Designing an antibody Fv against CheY

The target is the archaeal chemotaxis protein CheY: MAKILVVDDSFDDLETIKQVLETKKHEVTVATNGAQALNAAKITNFDLILLDIQMPTLSGYDLIGLLKEKMNGRTKVVFVSIIPRREADLTEVDGFIQKPFSPKAVLEEVGRMLAA

The starting Fv, with heavy (HC) and light (LC) chains each numbered sequentially: VH: EVQLQESGPSLVKPSQTLSLTCSVTGDSVSKLSFSWIRKFPGNKLEYMGYISSSGVTYYHPSLKSRISITRDTSKNQYYLQLNSVTTEDTATYYCASIVLGVWGAGTTVTVSS VL: DIVLTQSPATLSVTPGDSVSLSCRASQSVDQFVHWYQQKSHESPRLLIKYADKLVSGIPSRFSGSGSGTDFTLSINSVETEDFGMYFCQQFLDYPITFGGGTKLEIK

The two are predicted to dock like this:
């Protein structure tokens, strides 16, 4: 069981990821924007953050820098994005899930991150 | 409450393009994904694909070369195009929100010369 | 593709009977199965999410169970409005697939 933050402005994607991770008994916090994500990270030390790159106002690239300043170094970060893996800058993250994703893809990447 | 209604031709000739519209009403529909599913004679269901609230599409691999799913968010309408149809594309076509579990009434399309 | 096999194809019962409908997957789909009901001339109606979660507004005589490859939809004391087609759907992985259906009919 892990504490996981999911940041995405899409209801369907947030709900799907939340439901999928809760089948494995993870404690899931959701945020629809950068402000909510930063507020959540002040309150809780997350084991894993799933972070959409393309969001209004503050992109996942910008947000990861702000999150890392507020968290310990143990937290893993995974981008979840419509951007093809080969076009995404993955230098600041530990993993990647490309949209459209299946529940299987989510579980596999999350499992890989938490096993490390 | 979300409601979906399919519309389009009931008869299409082989080799033509099938074009269907899903009209959606309800609160917060711009945040939902919509799927197209068809039911063949004999009650077999096939998931054709979806379009997400951000415009990302998924297509069934067997249809990928001839399917297109698009939308007009200002009208809350979602569109299916299926190119180069054959009689094997005769089916009842549904649009649906899988997350909500809500399906349209379906529209029956016959592909016949 | 993950194949879902529903059995029996047809189940004939008298109102008041309790029944179980089977859905078996060709490989594990974990808990990622939905159950639908479709009556003649109606849209499919979602009954059960994630193998065992009853959808709000669905009568409590419906229940779901199973994980992995073997799933069951149960109806305790079938009512006349329950006759129709029942489908299972897996959504663990693409392509999303459906079972062939079970027809529940009056004996």
């Amino acid at each position: 069981m892990a504490k996981i933050l999911v940041v995405d402005d899409s209801f369907d994607d947030l709900e799907t990821i939340k439901q999928v991770l809760e089948t494995k008994k993870h404690e899931v916090t959701v945020a629809t924007n950068g402000a909510q994500a930063l507020n959540a990270a002040k309150i809780t030390n997350f084991d894993l953050i799933l972070l959409d790159i393309q969001m209004p106002t503050l992109s996942g690239y910008d947000l990861i820098g702000l999150l890392k300043e507020k968290m310990n170094g143990r937290t893993k970060v995974v981008f979840v994005s419509i951007i093809p893996r080969r076009e995404a800058d993955l230098t600041e993250v530990d993993g990647f899930i490309q949209k459209p994703f299946s529940p299987k893809a989510v579980l596999e990447e999350v499992g890989r991150m938490l096993a490390a | 409450e979300v409601q979906l209604q399919e519309s389009g031709p009931s008869l299409v000739k082989p080799s033509q393009t099938l074009s269907l519209t899903c009209s959606v009403t309800g609160d917060s529909v711009s945040k939902l994904s919509f799927s197209w599913i068809r039911k063949f004679p004999g009650n077999k269901l096939e998931y054709m694909g979806y379009i997400s609230s951000s415009g990302v599409t998924y297509y069934h691999p067997s249809l990928k070369s001839r399917i297109s799913i698009t939308r007009d968010t200002s009208k809350n309408q979602y569109y299916l195009q299926l190119n180069s149809v054959t009689t094997e594309d005769t089916a009842t076509y549904y649009c649906a929100s899988i997350v909500l579990g809500v399906w349209g009434a379906g529209t029956t399309v016959t592909v016949s010369s | 593709d993950i194949v879902l096999t529903q059995s029996p194809a047809t189940l004939s019962v008298t109102p008041g009977d309790s029944v179980s409908l089977s859905c078996r997957a060709s490989q594990s789909v974990d808990q990622f199965v939905h159950w639908y009901q479709q009556k003649s001339h109606e849209s499919p109606r979602l009954l059960i999410k994630y193998a065992d979660k009853l959808v709000s507004g669905i009568p409590s005589r419906f229940s779901g169970s199973g994980s992995g490859t073997d799933f069951t939809l149960s109806i305790n004391s079938v009512e006349t409005e329950d006759f129709g087609m029942y489908f299972c759907q897996q959504f663990l992985d693409y392509p999303i697939t459906f079972g062939g259906g079970t027809k529940l009919e009056i004996k």

All structures and outcomes here are computed predictions, untested by experiment.

1. What happens on mutating LC leucine 92 to tyrosine, in CDR-L3? The variant ranks better and becomes the working design. Leucine lies against the target's Lys104, and their backbones share a hydrogen bond. Tyrosine keeps both contacts and also reaches target Pro103. Aromatic rings sit well against proline, which may outweigh the loss of a nearby hydrogen bond from LC Asp93 to target Ser102.

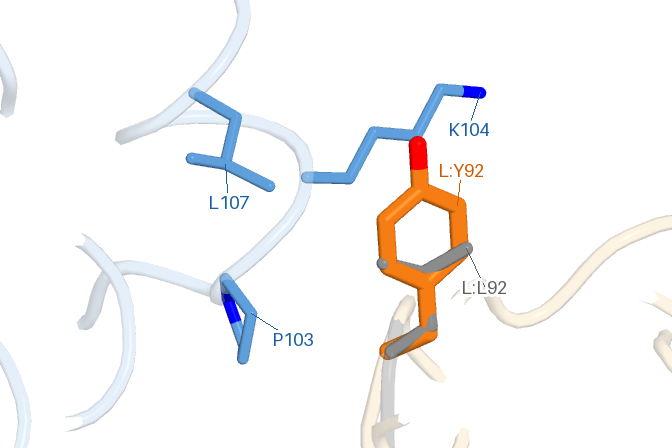
LC leucine 92 to tyrosine, with the old side chain gray, the new one orange, and target Pro103, Lys104 and Leu107 blue. Each close-up shows one of several predicted models, with close polar atoms joined by dashes; a bond that most other predictions lack is treated as absent in the text.

2. Next door in CDR-L3, what is the effect of LC aspartate 93 to leucine? The predicted effect is negative, so aspartate stays. Both side chains rest against target Lys104, but only aspartate forms a salt bridge with it. The charge pairing appears to supply something that nonpolar contact cannot replace.

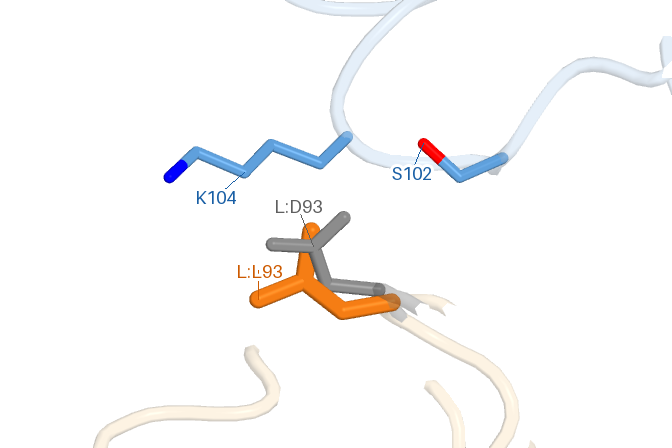
LC aspartate 93 to leucine, beside target Ser102 and Lys104.

3. How does LC tyrosine 92 to methionine compare with the working design? It ranks worse and is set aside. Methionine retains the backbone hydrogen bond and packing with target Lys104 but, like the original leucine, misses Pro103. This supports the idea that tyrosine's advantage comes from covering both target residues.

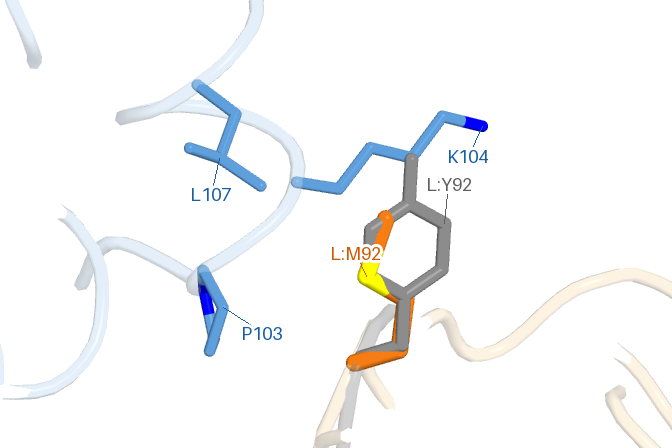
LC tyrosine 92 to methionine, near target Pro103, Lys104 and Leu107.

4. What follows from LC glutamine 31 to tyrosine in CDR-L1, together with LC tyrosine 50 to asparagine in CDR-L2? The variant is predicted to bind far worse, and neither mutation is kept. Glutamine only grazes target Thr23, and its replacement finds no lasting contact. At LC position 50, the ring lying against target Gln19 gives way to a short amide that hardly reaches it. That lost packing is a plausible cause, though the two effects cannot be separated.

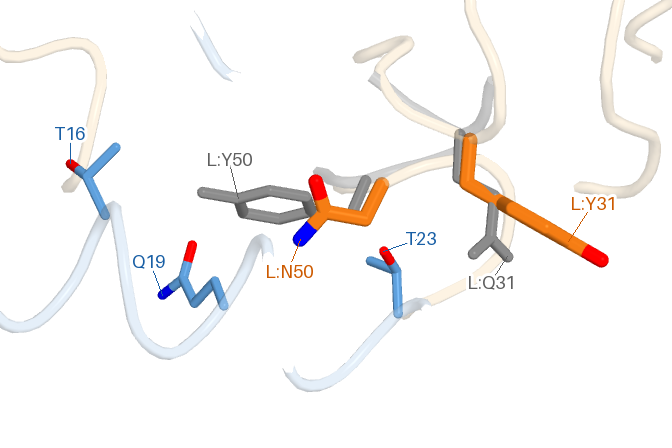
LC glutamine 31 to tyrosine and LC tyrosine 50 to asparagine, with target Thr16, Gln19 and Thr23.

5. How does CDR-L3 respond to LC phenylalanine 91 to leucine plus LC aspartate 93 to tyrosine? The pair ranks far worse and is dropped. In the working design, LC Phe91 touches target Pro103 and LC Asp93 pairs with target Lys104. The variant cannot be placed reliably on the target, so its contacts are unknown. Removing a ring and a charge together may undermine this loop's hold.

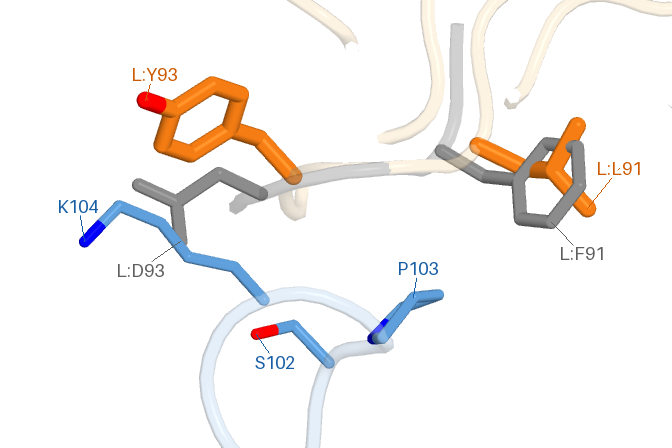
LC phenylalanine 91 to leucine and LC aspartate 93 to tyrosine, with target Ser102, Pro103 and Lys104.

6. What about HC leucine 32 to tyrosine in CDR-H1, combined with LC aspartate 93 to glutamine? Predicted binding is worse, leaving the working design unchanged. Tyrosine keeps leucine's contact with target Phe11 and adds one with Asp12. Glutamine still lies against target Lys104, but offers a neutral hydrogen bond in place of the salt bridge. Losing the charge would fit variant 2, although the HC mutation may also contribute.

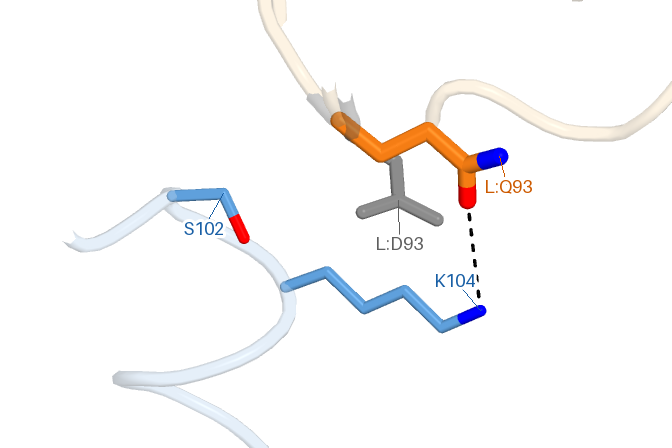
LC aspartate 93 to glutamine, beside target Ser102 and Lys104.

7. What results from HC serine 53 to phenylalanine in CDR-H2, along with LC tyrosine 50 to serine? The predicted effect is strongly negative, and both are discarded. HC Ser53 gives up its hydrogen bond to target Ser10, and LC Tyr50 its packing against target Gln19. Neither replacement engages the target steadily. Either loss could matter, since phenylalanine has no hydroxyl for the hydrogen bond and serine lacks tyrosine's reach.

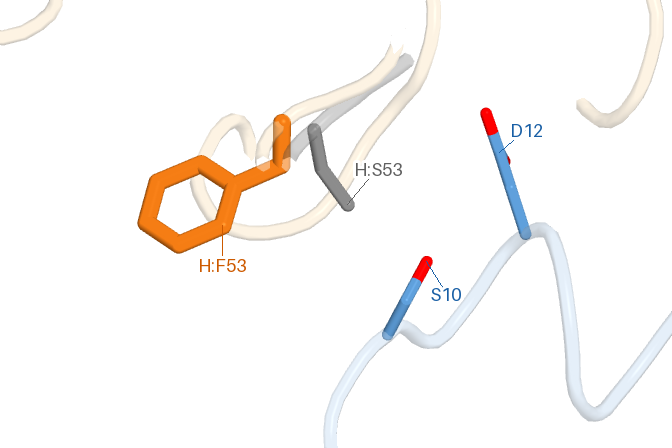
HC serine 53 to phenylalanine, near target Ser10 and Asp12.

8. In CDR-L1, how do LC aspartate 30 to threonine and LC phenylalanine 32 to tryptophan fare? Together they rank far worse and are not carried forward. The aspartate forms a salt bridge with target Lys24, while the phenylalanine spans two target helices, touching Val20, Thr23, Pro103 and Leu107. The variant's bound position is too uncertain to assign contacts. Threonine removes the charge, and tryptophan may be too large for this patch, but neither cause is established.

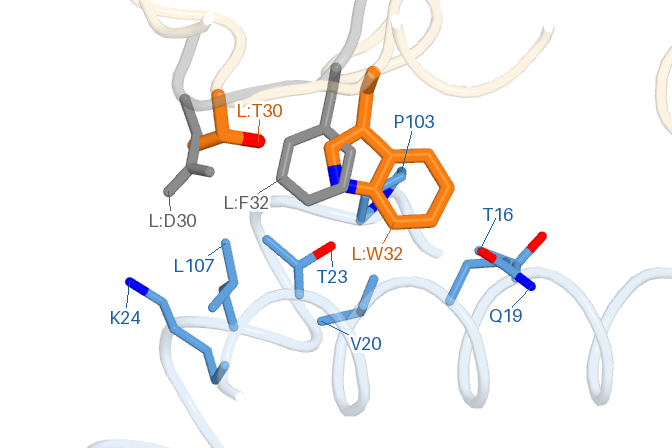
LC aspartate 30 to threonine and LC phenylalanine 32 to tryptophan, with target Val20, Thr23, Lys24, Pro103 and Leu107.

9. Where does HC lysine 31 to arginine, in CDR-H1, rank when paired with LC tyrosine 92 to histidine? It ranks worse, so the working design stands. Arginine touches target Phe11 just as lysine does. Histidine preserves the contacts with target Lys104 but loses Pro103, and LC Tyr94 stops packing against target Phe101. The visible losses are in the LC, suggesting that a smaller, more polar ring is an incomplete substitute for tyrosine, though arginine's part is not isolated.

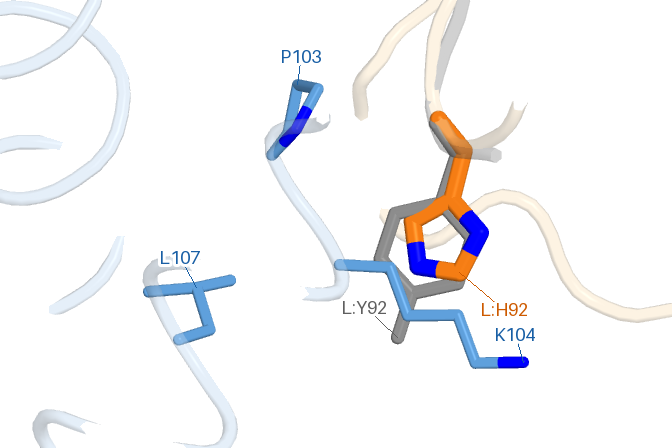
LC tyrosine 92 to histidine, near target Pro103, Lys104 and Leu107.

10. What does LC tyrosine 92 to isoleucine do by itself? The variant is predicted to bind far worse, and tyrosine remains. The contacts with target Lys104 again survive while Pro103 is lost. LC Asp93 regains its hydrogen bond to target Ser102, but LC Tyr94 loses both its packing and its hydrogen bond with target Phe101. Isoleucine branches close to the backbone and may shift the loop, which could explain why it costs more than methionine.

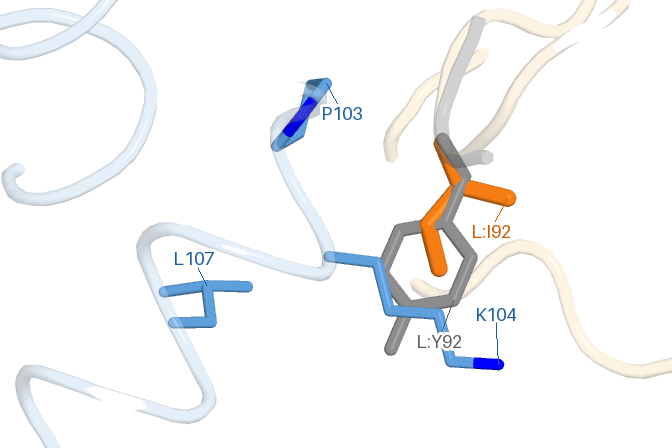
LC tyrosine 92 to isoleucine, near target Pro103, Lys104 and Leu107.

11. What comes of HC serine 30 to threonine in CDR-H1, with HC valine 99 to isoleucine in CDR-H3? The predicted effect is about neutral, and neither is adopted. HC position 30 has no stable contact with the target in either form. Valine only brushes target Phe11 and Asp12, whereas the larger isoleucine settles against Asp12 and Glu15. The contacts do not explain why this added packing brings no gain.

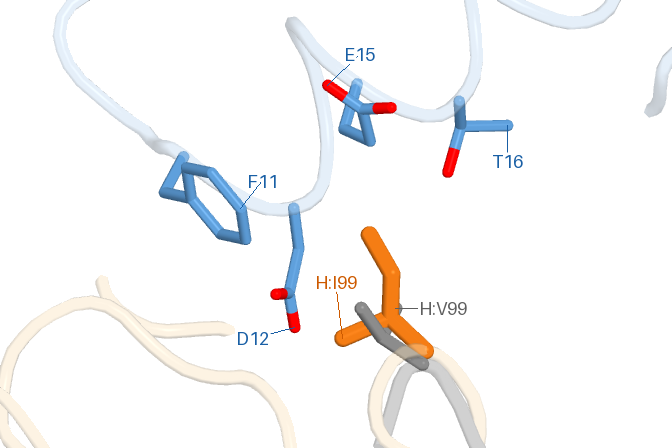
HC valine 99 to isoleucine, with target Phe11, Asp12 and Glu15.

12. How does a variant with HC serine 53 to arginine and LC glutamine 31 to asparagine perform? It ranks far worse and is set aside. Arginine trades the hydrogen bond to target Ser10 for packing there and a salt bridge to Asp9, while asparagine meets target Thr23 more fully than glutamine. Elsewhere, LC Asp93 gains a hydrogen bond to target Ser102. However, LC Phe32 loses target Thr23, LC Phe91 loses target Pro103, and LC Tyr94 loses its hydrogen bond to target Phe101. The new contacts seem to come at the expense of the wider fit.

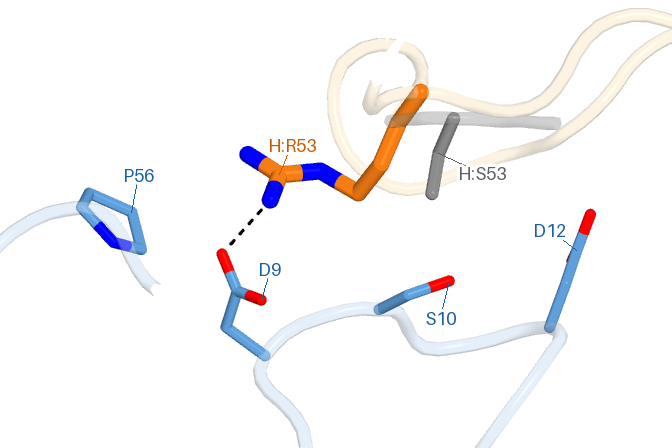
HC serine 53 to arginine, near target Asp9, Ser10 and Asp12.

13. What if LC aspartate 93 to leucine is joined by LC tyrosine 94 to serine, also in CDR-L3? Binding is predicted to be far worse, so both are rejected. Leucine again touches target Lys104 without a salt bridge. Tyrosine lies against target Phe101 and Ser102 and hydrogen bonds to the Phe101 backbone, and serine keeps none of this. Since the leucine alone costs less in variant 2, losing the long aromatic side chain probably accounts for the further drop.

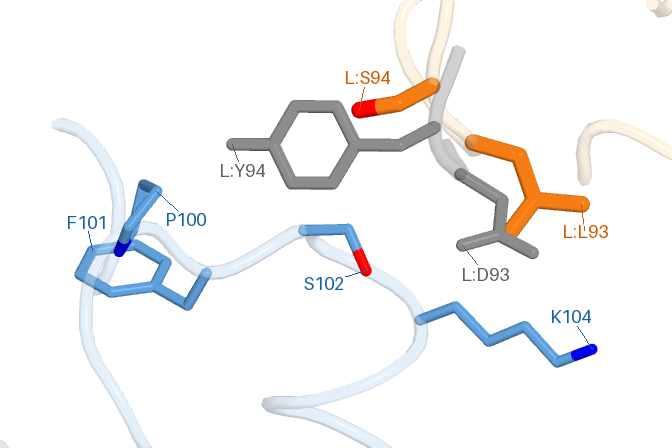
LC aspartate 93 to leucine and LC tyrosine 94 to serine, with target Phe101, Ser102 and Lys104.

14. What is the outcome of LC aspartate 93 to proline? It ranks worse, and aspartate is retained. The salt bridge and packing with target Lys104 dwindle to glancing contact with Ser102 and Lys104. Proline also restricts the backbone, but the missing negative charge is what all the replacements at this position share.

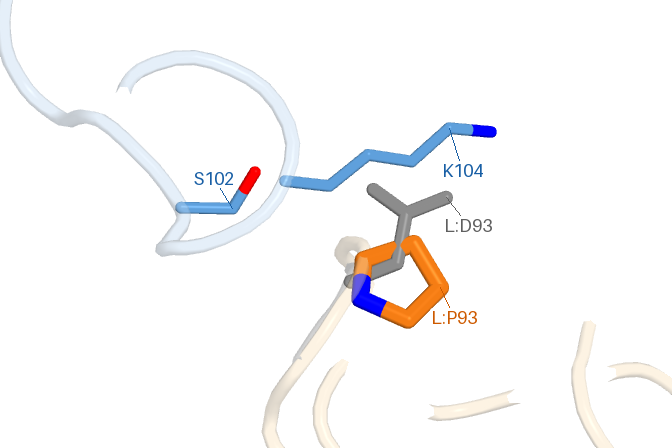
LC aspartate 93 to proline, beside target Ser102 and Lys104.

15. How do HC valine 99 to leucine and LC tyrosine 94 to tryptophan act together? The predicted effect is positive, and both enter the working design. Where valine makes only faint contact, leucine fits against target Phe11, Asp12 and Glu15. Tryptophan keeps the hydrogen bond to the backbone of target Phe101, though it loses tyrosine's packing with Phe101 and Ser102. Leucine's nonpolar contact with the Phe11 ring, which isoleucine lacks in variant 11, may help, but neither mutation is tested alone.

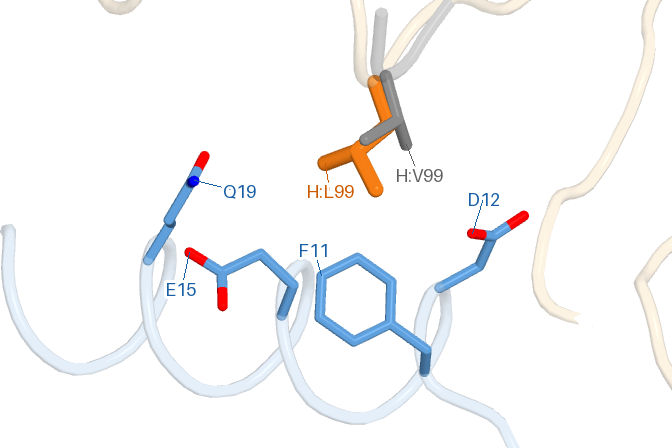
HC valine 99 to leucine, with target Phe11, Asp12 and Glu15.

16. In CDR-H1, what is the effect of HC leucine 32 to aspartate with HC serine 33 to alanine? The variant is predicted to bind better, and both mutations are kept. Aspartate gives up leucine's contact with target Phe11 and only skims Asp12. Alanine still rests against target Asp12 but loses serine's two hydrogen bonds to it. These local losses do not explain the gain. However, HC Ser53 now hydrogen bonds to that aspartate through both side chain and backbone, and LC Trp94 gains contact with target Ser102, so the pair may let the interface settle differently.

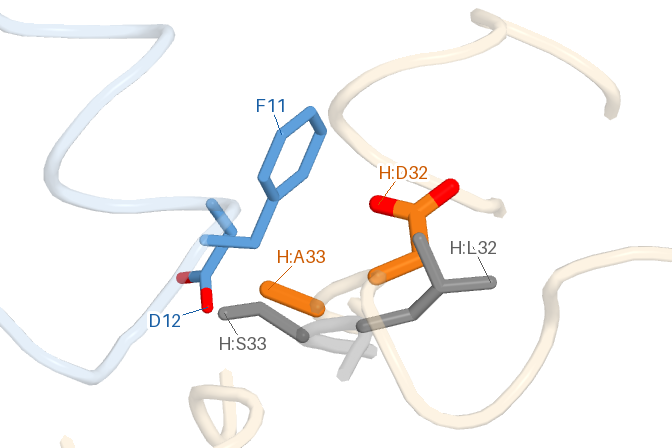
HC leucine 32 to aspartate and HC serine 33 to alanine, near target Phe11 and Asp12.

The best design overall is variant 16, which ranks far better than the start and has a confidently predicted interface. It carries HC Asp32, Ala33 and Leu99, with LC Tyr92 and Trp94.

Its sequence is: VH: EVQLQESGPSLVKPSQTLSLTCSVTGDSVSKDAFSWIRKFPGNKLEYMGYISSSGVTYYHPSLKSRISITRDTSKNQYYLQLNSVTTEDTATYYCASILLGVWGAGTTVTVSS VL: DIVLTQSPATLSVTPGDSVSLSCRASQSVDQFVHWYQQKSHESPRLLIKYADKLVSGIPSRFSGSGSGTDFTLSINSVETEDFGMYFCQQFYDWPITFGGGTKLEIK

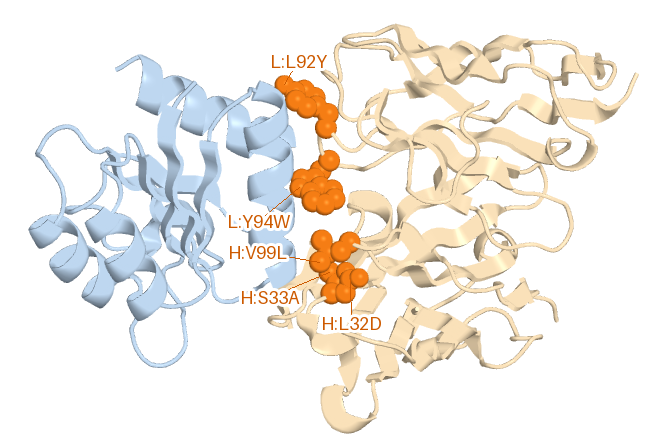
The final complex, with the target pale blue, the binder pale orange, and side chains that differ from the start as orange spheres.

Along the target's stretch from Pro100 to Lys104, the predictions favor aromatic side chains around one negative charge. LC Phe91 and Tyr92 cover target Pro103, LC Asp93 pairs with target Lys104, and a large ring able to donate a hydrogen bond at LC position 94 reaches the target backbone. HC Tyr50, Val56 and Tyr58 also surround target Pro100, though no variant tests them. On the adjoining helical surface, the favored arrangement keeps LC Phe32 on the mostly nonpolar patch, LC Asp30 opposite target Lys24, and LC Tyr50 against target Gln19, on evidence from paired mutations.

Around the target's Ser10 to Glu15, the predictions favor leucine at HC position 99, a small hydrogen-bonding serine at HC position 53, and HC Asp32 together with Ala33, again judged in pairs. They argue against removing the LC salt bridges, shrinking the LC aromatics, putting bulk at HC position 53, or gaining a local contact at the cost of several elsewhere.